Reading an antibody interface on a HEAT repeat-containing protein, one round at a time

The target is a HEAT repeat-containing protein from Actinomycetes, possibly one domain of a longer chain: MTAAKRFERAMRLMRRHDPQSQEDGFRLLLPHAADHVGELLQAFADEHDHGLRCWLLELIGAARSPAALPLLVEQLHGDDTSLREWAARGLRLLDTKPAREHLWRARADGLIG
The first template is an antibody Fv, with heavy chain H: and light chain L: each numbered straight through from its first residue: VH: QVQLQESGPGLVKPSETLSLTCTVSGGPLITPGDSLTWIRQSPGKGLEWIGHIEYDGYTRYNPSLKSRLTISIDTSKTQFSLKLSSVTAADTAIYYCVRVDSPDNDVIWGQGTMVTVSS VL: DIQMTQSPSSLSASVGDRVTITCQASQDVEDYVNWYQQKPGKAPKLLIYDASSLQTGVPSRFSGSGSGTDFTFTISSLQPEDIATYFCQHDEIYPWAFGGGTKVEIK

Predicted structure:
Amino acid sequence: MTAAKRFERAMRLMRRHDPQSQEDGFRLLLPHAADHVGELLQAFADEHDHGLRCWLLELIGAARSPAALPLLVEQLHGDDTSLREWAARGLRLLDTKPAREHLWRARADGLIG
Amino acid sequence: QVQLQESGPGLVKPSETLSLTCTVSGGPLITPGDSLTWIRQSPGKGLEWIGHIEYDGYTRYNPSLKSRLTISIDTSKTQFSLKLSSVTAADTAIYYCVRVDSPDNDVIWGQGTMVTVSS
Amino acid sequence: DIQMTQSPSSLSASVGDRVTITCQASQDVEDYVNWYQQKPGKAPKLLIYDASSLQTGVPSRFSGSGSGTDFTFTISSLQPEDIATYFCQHDEIYPWAFGGGTKVEIK
Repeated sequence: MTAAKRFERAMRLMRRHDPQSQEDGFRLLLPHAADHVGELLQAFADEHDHGLRCWLLELIGAARSPAALPLLVEQLHGDDTSLREWAARGLRLLDTKPAREHLWRARADGLIG
Repeated sequence: QVQLQESGPGLVKPSETLSLTCTVSGGPLITPGDSLTWIRQSPGKGLEWIGHIEYDGYTRYNPSLKSRLTISIDTSKTQFSLKLSSVTAADTAIYYCVRVDSPDNDVIWGQGTMVTVSS
Repeated sequence: DIQMTQSPSSLSASVGDRVTITCQASQDVEDYVNWYQQKPGKAPKLLIYDASSLQTGVPSRFSGSGSGTDFTFTISSLQPEDIATYFCQHDEIYPWAFGGGTKVEIK
């Protein structure tokens, strides 16, 4: 199975209505998140379903890619509590100097605990 | 080269627990993205997927077997195992262990081991 | 759960004949269908993956086609070493499912 087919298959599974198929799709991508950073960023940008946006953001964090920093920071400062928490987890995993600085500021501003 | 070998008792009494082990040689047991799978083959049902276990211990089981089934990993022994409780004659089959390698899309089968459920 | 219905269950052909085996999935599986060869006493061997992709080291006389629910496996010119049982299998979702098999014999 090619990397492109993996991403498409995983997204199809995560968009199904049953929780087990959704988890199967998430788990298909999780160990390969670093291979799909661009696709994950685009999918998050295009997605409107809140649950799927949370799973995509978790996968984006798991990729540990500096390319995700702008999105993680944007969600850290957004109005959605769940996405803010996933963004904070993603920044902790990334653990670059800019990521640590954004986390420190967000805690100081009371956005996260 | 990676090889898989099933082992366990060939004869199991009804109502007892079938217990099989698969040993992986020529490489690591599993890496992230790989899965370790059990498949069985019988004259009555043909080839049947039993379930799998992933690198971090996450399992997926065939719904028809789920209530009786445990798959587990022992990384210290480079092996993974199958336990199927409360067996009947319907569980008589050749059991295969299979590793699905994510990076290369390889599917590596063991040789199979015959298990007969009989009084 | 998705079932795979394979036909025929057996066939007999001469060396050099074109052999065709079909599978039908009970639901759309896109192109997530694999074809296996199994010789007596051996584990199944993957020949075709993703409906039409030839596995490394597999002779080019083996081919596959189809998408959605209807799939075809072809041996363009049957050889004596191709005596085996052939299985289709989908891996679109869990549980995986296999076809009932097609036993291929030489006349």
All structures and all changes in binding described here are computed, not measured, so whether any of these antibodies really binds is unknown. Residues with an H: or L: prefix belong to the antibody, and those without one belong to the target.

Choose one label for H: S to Y at position 102 combined with L: D to N at position 50: beneficial, detrimental or neutral. Detrimental, and by a wide margin in the prediction, so the template stays as it is. In the template, H:S102 in CDR-H3 hydrogen-bonds to H32, and L:D50 in CDR-L2 rests against K5. The model can't place the variant reliably, so its new contacts are unknown. One likely factor is that asparagine gives up the negative charge that suits a lysine, but the larger tyrosine may matter as much.

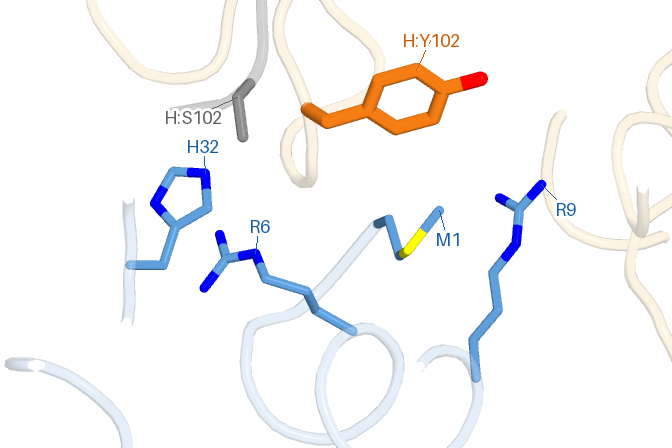
H: S to Y at position 102, laid onto the earlier pose near M1, R6, R9 and H32, with the old side chain gray, the new one orange and the target's residues blue. In every panel, a dashed line is a polar contact in that particular model; the text counts only contacts that most of the models share.

Does the next set, H: P to G at position 32, L: D to M at position 50 and L: E to D at position 92, sacrifice binding strength? Yes, a great deal of it is predicted to be lost, and the template is kept. H:P32 in CDR-H1 only grazes P31. L:D50 lies against K5, and L:E92 in CDR-L3 uses its backbone to hydrogen-bond to R9. Again the variant has no dependable placement. Methionine removes the acid facing K5, which may contribute, though the round can't separate the three mutations.

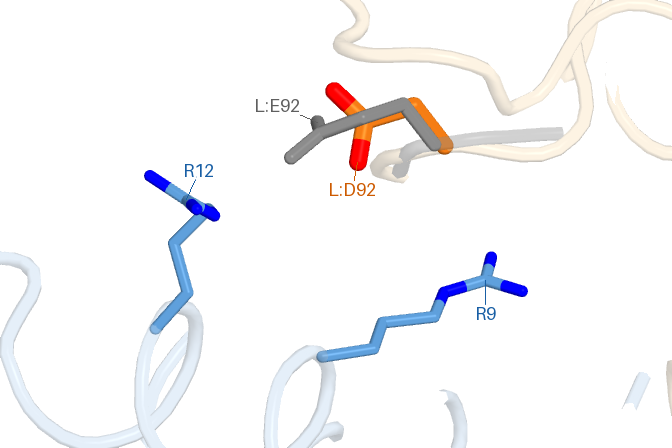
L: E to D at position 92, laid onto the earlier pose near R9 and R12.

Sort H: G to Y at position 33, H: R to L at position 60 and L: D to L at position 31, made together, into one of three bins: stronger binder, weaker binder or no change. Weaker binder, by a large predicted margin, and the template doesn't move. H:G33 in CDR-H1 lightly touches P31 and H32. H:R60 in CDR-H2 lies against Q20 and forms a salt bridge with D24, while L:D31 in CDR-L1 forms one with K5. The model gives no trustworthy view of what replaces them. Leucine can't form a salt bridge, so the loss of charge at both positions is a reasonable suspect.

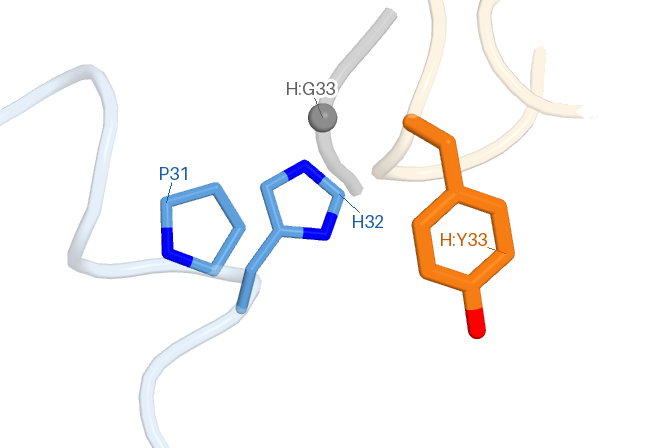
H: G to Y at position 33, laid onto the earlier pose near P31 and H32.

True or false: H: Y to H at position 58, L: E to Q at position 30 and L: E to D at position 92 together make the antibody a weaker binder of the target. False; it is predicted to become a stronger one, and all three mutations enter the template. H:Y58 in CDR-H2 hydrogen-bonded to Q20 and packed against E23 and R27; H:H58 keeps only the packing on R27. L:Q30 still lies against R12 but without the salt bridge its glutamate made. L:D92 now forms a salt bridge with R12, in place of the backbone hydrogen bond to R9. Elsewhere, L:Y32 gains a hydrogen bond to E8. The acid at L:92 meeting a basic arginine may help, but no mutation can be credited alone.

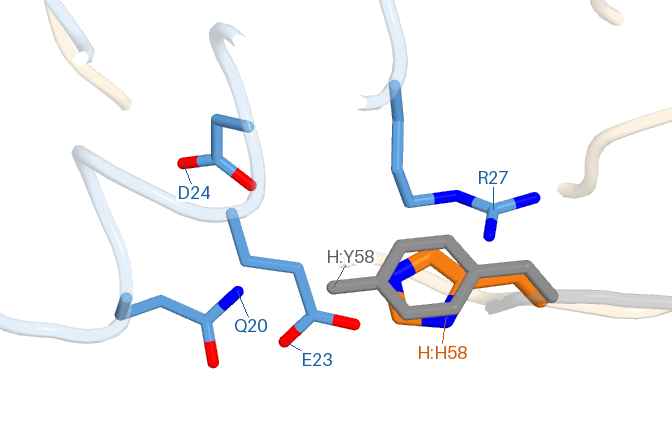
H: Y to H at position 58, near Q20, E23, D24 and R27.

With respect to the target, does the variant with H: P to K at position 103 and H: N to D at position 105 bind more tightly than the template? Yes, tighter binding is predicted, and both CDR-H3 mutations are carried forward. Position 103 has no lasting contact with the target before or after. H:N105 packed on T2 and its side chain hydrogen-bonded to the backbone of A3; H:D105 packs on M1 and T2 and bonds to the backbone of T2 instead. H:S102 also gains a backbone hydrogen bond to R6. Aspartate may simply suit this end of the target better, but the lysine's share is unknown.

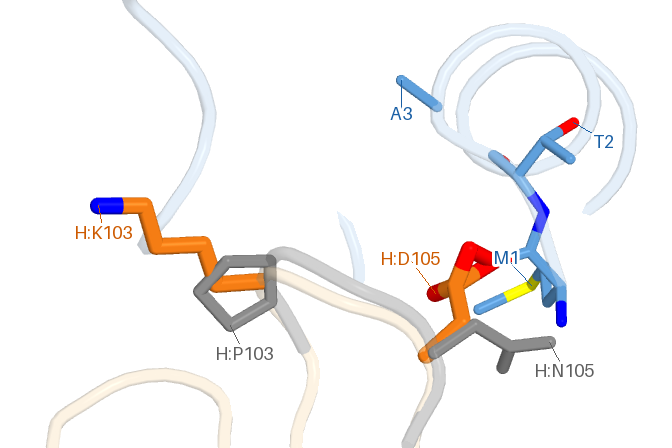
H: N to D at position 105 and H: P to K at position 103, near M1, T2 and A3.

Choose one label for L: Q to D at position 30 with L: D to G at position 92: beneficial, detrimental or neutral. Detrimental, according to the prediction, so the template remains. L:D30 still packs on R12 and adds a salt bridge to it. L:G92, however, loses the salt bridge that L:D92 made with that same arginine, and only brushes R9 and L13. The hydrogen bonds from H:D105 to T2 and from L:D28 to R12 disappear too. Glycine has no side chain to offer R12, and the new acid next door apparently doesn't make up for it.

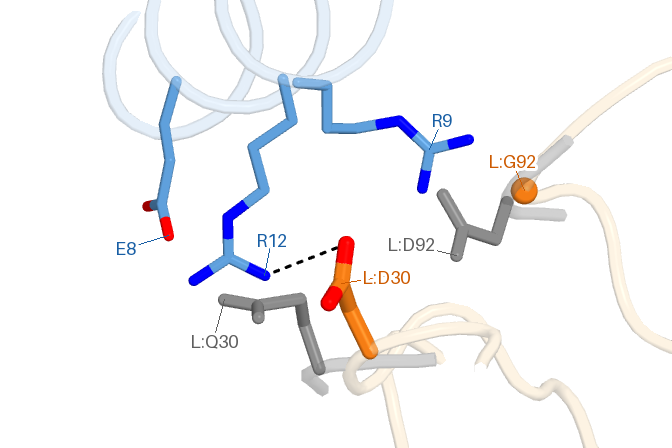
L: Q to D at position 30 and L: D to G at position 92, near E8, R9 and R12.

Does pairing L: D to E at position 91 with L: I to E at position 93 sacrifice binding strength? Yes, some strength is expected to go, and the template is retained. Both residues sit in CDR-L3. L:E91 keeps its predecessor's salt bridge and backbone hydrogen bond with R9. L:I93 packed on R16; L:E93 does too and adds a salt bridge, but it also brings its negative charge close to D18. That repulsion may cancel the gain. The hydrogen bond from H:D105 to T2 is lost as well.

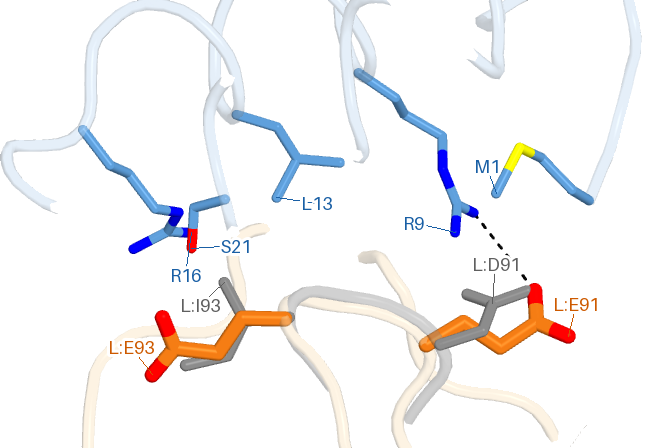
L: I to E at position 93 and L: D to E at position 91, near M1, R9, L13, R16 and S21.

Sort H: S to A at position 35 with L: Y to H at position 94 into one of three bins: stronger binder, weaker binder or no change. Stronger binder, by the model's estimate, and both mutations join the template. Position 35, in CDR-H1, makes no lasting contact with the target in either form. In CDR-L3, L:Y94 packed on D24, whereas L:H94 hydrogen-bonds to it. H:R60 also gains a hydrogen bond to Q20, and L:D92 now packs on R12. Histidine can carry a positive charge, which would suit an acid such as D24, though the alanine's part can't be ruled out.

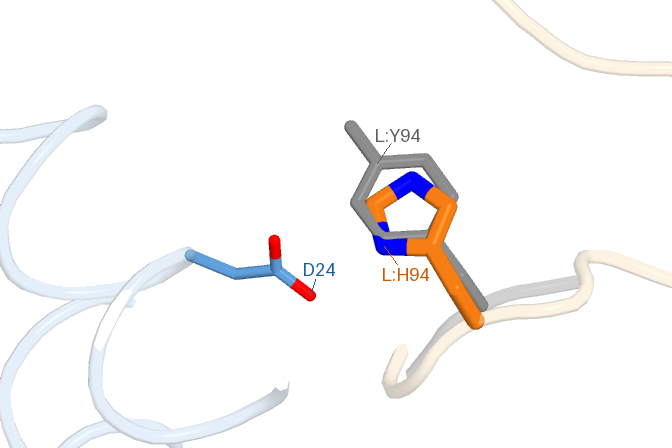
L: Y to H at position 94, near D24.

True or false: H: K to N at position 103 and L: I to Y at position 93 make the antibody a weaker binder of the target. True; weaker binding is predicted, and the template holds. H:K103 lightly touched R6 and H32, while H:N103 packs on R9. L:I93 packed on R16, while L:Y93 packs on H17, D18 and P19. The whole antibody also settles differently on the target. Tyrosine is much bulkier than isoleucine, which may help force that shift.

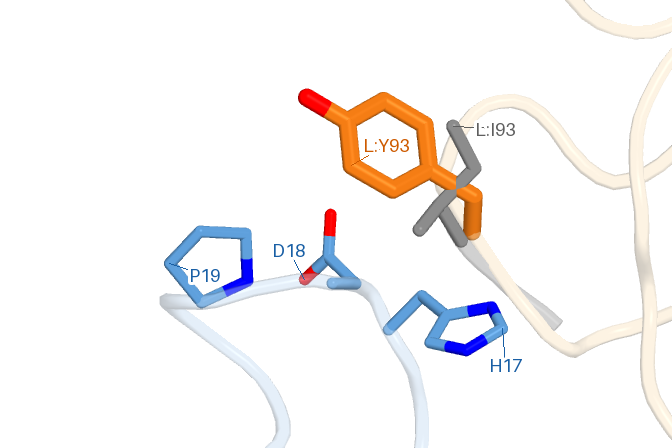
L: I to Y at position 93 in the new pose, with the old antibody laid onto it, near H17, D18 and P19.

With respect to the target, does the variant with H: K to L at position 103 and L: Y to W at position 32 bind more tightly than the template? No; binding is predicted to be far weaker, so nothing changes in the template. H:K103 makes only light contact with R6 and H32. L:Y32 in CDR-L1 does much more, hydrogen-bonding to E8 and packing on R9 and R12. The variant's own contacts can't be read with confidence. Tryptophan is still aromatic but is larger and lacks tyrosine's hydroxyl, a plausible source of trouble.

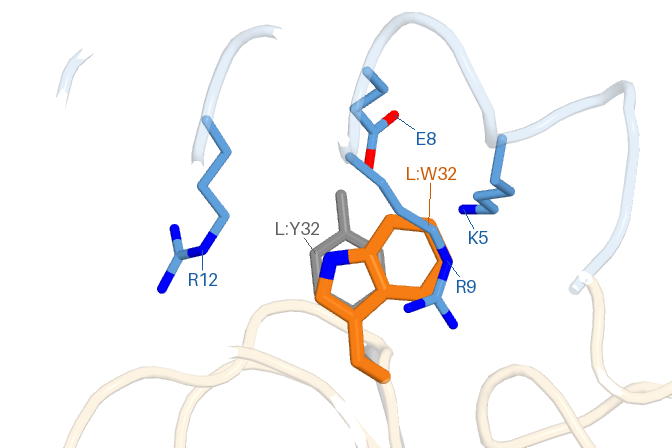
L: Y to W at position 32, laid onto the earlier pose near K5, E8, R9 and R12.

Choose one label for the trio H: D to Y at position 56, L: Q to D at position 30 and L: Y to Q at position 32: beneficial, detrimental or neutral. Detrimental, with a large predicted loss, and the template stands. H:D56 in CDR-H2 forms a salt bridge with R27, L:Q30 hydrogen-bonds to R12 and packs on it, and L:Y32 reaches E8, R9 and R12. None of the replacements has a reliable position. The trio removes a negative charge facing R27 and an aromatic ring between arginines, and either loss could hurt.

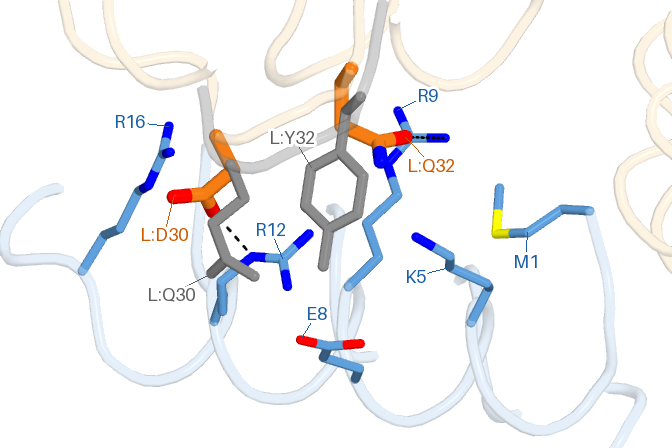
L: Y to Q at position 32 and L: Q to D at position 30, near M1, K5, E8, R9, R12 and R16.

Does H: G to A at position 33 together with H: D to I at position 105 sacrifice binding strength? Yes, the prediction is for weaker binding, and the template is unchanged. H:A33 has the same faint contact with P31 and H32 as the glycine. H:D105 packed on T2 and hydrogen-bonded to its backbone; H:I105 packs on M1 instead. L:D50 loses its hydrogen bond to T2 as well. Isoleucine's side chain can't form hydrogen bonds, which fits the loss at position 105.

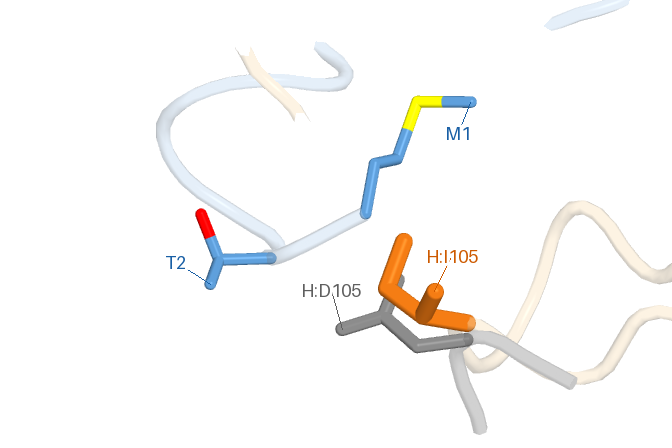
H: D to I at position 105, near M1 and T2.

Sort H: P to M at position 32 with H: D to S at position 105 into one of three bins: stronger binder, weaker binder or no change. Weaker binder, the model expects, so the template is kept. H:M32 packs on P31, where the proline made only slight contact. H:S105 still packs on T2, but its hydrogen bond moves to the backbone of A3. H:S102 now packs on H32, while L:Q30 loses its hydrogen bond to R12. Serine lacks aspartate's charge, but these mixed contacts don't clearly explain the result.

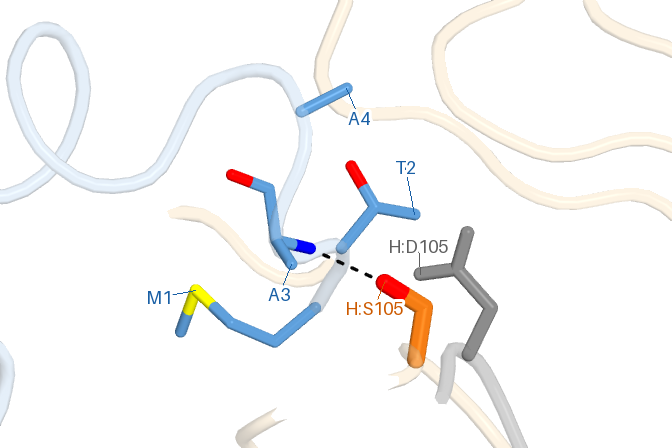
H: D to S at position 105, near M1, T2, A3 and A4.

True or false: H: D to A at position 56, H: H to F at position 58 and H: R to Y at position 60 make the antibody a weaker binder of the target. True, and much weaker by prediction; the template stays. All three lie in CDR-H2. H:D56 forms a salt bridge with R27, and H:H58 packs on that arginine. H:R60 hydrogen-bonds to Q20 and forms a salt bridge with D24. The variant can't be placed with confidence, but it has lost the charged side chains that matched R27 and D24, a likely part of the cost.

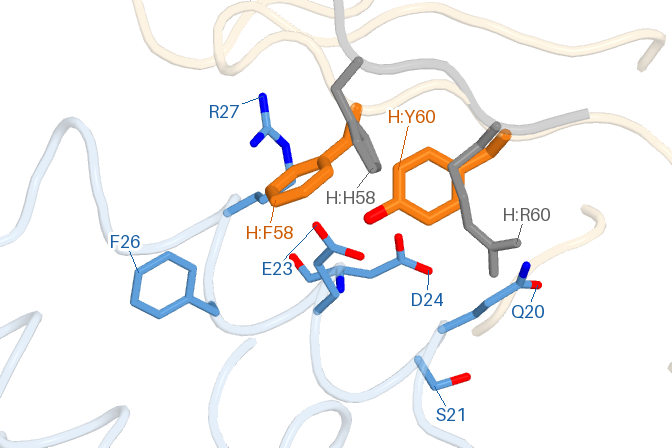
H: R to Y at position 60 and H: H to F at position 58, laid onto the earlier pose near Q20, S21, E23, D24, F26 and R27.

With respect to the target, does the variant with H: R to K at position 60, L: Y to D at position 32 and L: H to S at position 94 bind more tightly than the template? No; much weaker binding is predicted, and the template is left alone. H:R60 and L:H94 both engage D24, and L:Y32 hydrogen-bonds to E8 while packing on R9 and R12. The replacements have no dependable placement. Lysine keeps the positive charge at H:60, so suspicion leans toward aspartate at L:32, an acid placed near the acid E8, though this remains unproven.

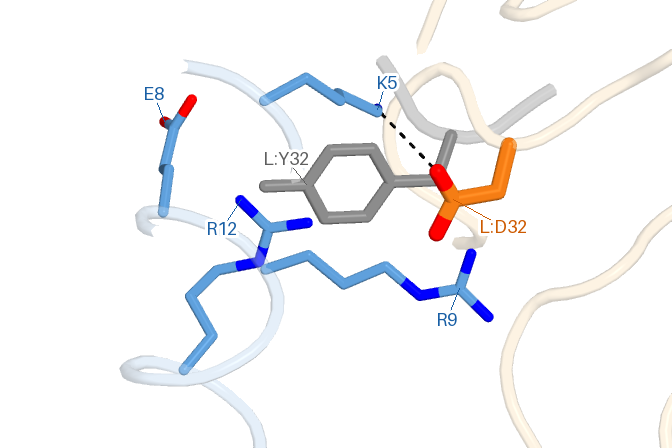
L: Y to D at position 32, near K5, E8, R9 and R12.

Choose one label for H: E to D at position 54 plus L: Y to V at position 32: beneficial, detrimental or neutral. Detrimental, again with a large predicted drop, and the template is not replaced. H:D54 in CDR-H2 keeps the glutamate's salt bridge with R27. L:V32 still packs on R9 but loses the contact with R12 and the hydrogen bond to E8. H:D105 also shifts from T2 toward M1. Valine has neither a ring nor a polar group, which fits the contacts lost at L:32, but the shorter acid at H:54 can't be cleared.

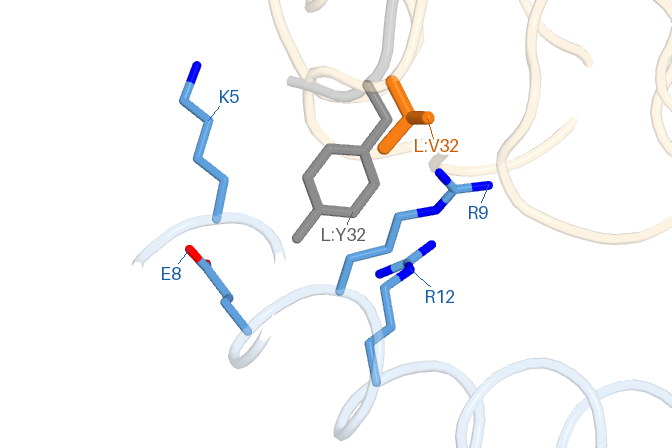
L: Y to V at position 32, near K5, E8, R9 and R12.

The best design overall is therefore the template completed by H: S to A at position 35 and L: Y to H at position 94. It also carries H:H58, H:K103, H:D105, L:Q30 and L:D92, and it is predicted to bind far more strongly than the first template, with moderate confidence in its modelled interface: VH: QVQLQESGPGLVKPSETLSLTCTVSGGPLITPGDALTWIRQSPGKGLEWIGHIEYDGHTRYNPSLKSRLTISIDTSKTQFSLKLSSVTAADTAIYYCVRVDSKDDDVIWGQGTMVTVSS VL: DIQMTQSPSSLSASVGDRVTITCQASQDVQDYVNWYQQKPGKAPKLLIYDASSLQTGVPSRFSGSGSGTDFTFTISSLQPEDIATYFCQHDDIHPWAFGGGTKVEIK

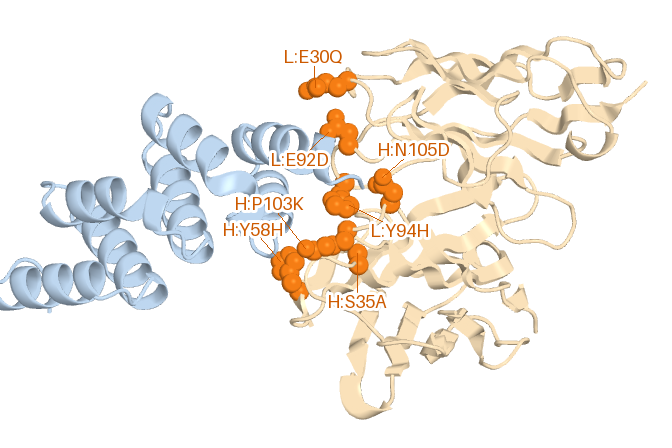
The whole final complex, with the target pale blue, the antibody pale orange, and the side chains that differ from the first template shown as orange spheres.

What does this target want from a binder? The predictions favor charge matched to charge. Its surface here is rich in basic residues, and the best design meets them with acids: H:E54 and H:D56 at R27, L:D31 at K5, L:D50 at K5 and R9, L:D91 at R9, and L:D92 at R12. Keep acids at these positions. Every variant that removed one was predicted to be worse, though always alongside other mutations. The target's own acid, D24, calls for the opposite, met by H:R60 and L:H94.

Charge alone isn't enough. At L:30, the neutral glutamine belongs to the best design, and aspartate appeared only in weaker variants, even where it formed a salt bridge. At L:93, isoleucine packing on R16 is the safer choice over glutamate or tyrosine.

L:Y32 looks especially worth protecting, since it combines an aromatic ring beside R9 and R12 with a hydrogen bond to E8. Tryptophan, glutamine, aspartate and valine all came with large predicted losses, though never as the only mutation. At H:105, aspartate is favored over asparagine, isoleucine and serine, with the same caution about partners.

Near P31 and H32, keep H:P32, H:G33 and H:S102, because none of the replacements tried there came with a predicted gain. The value of H:A35 and H:K103 is less clear, as their contacts explain little. Mutating one position at a time would be the way to find out.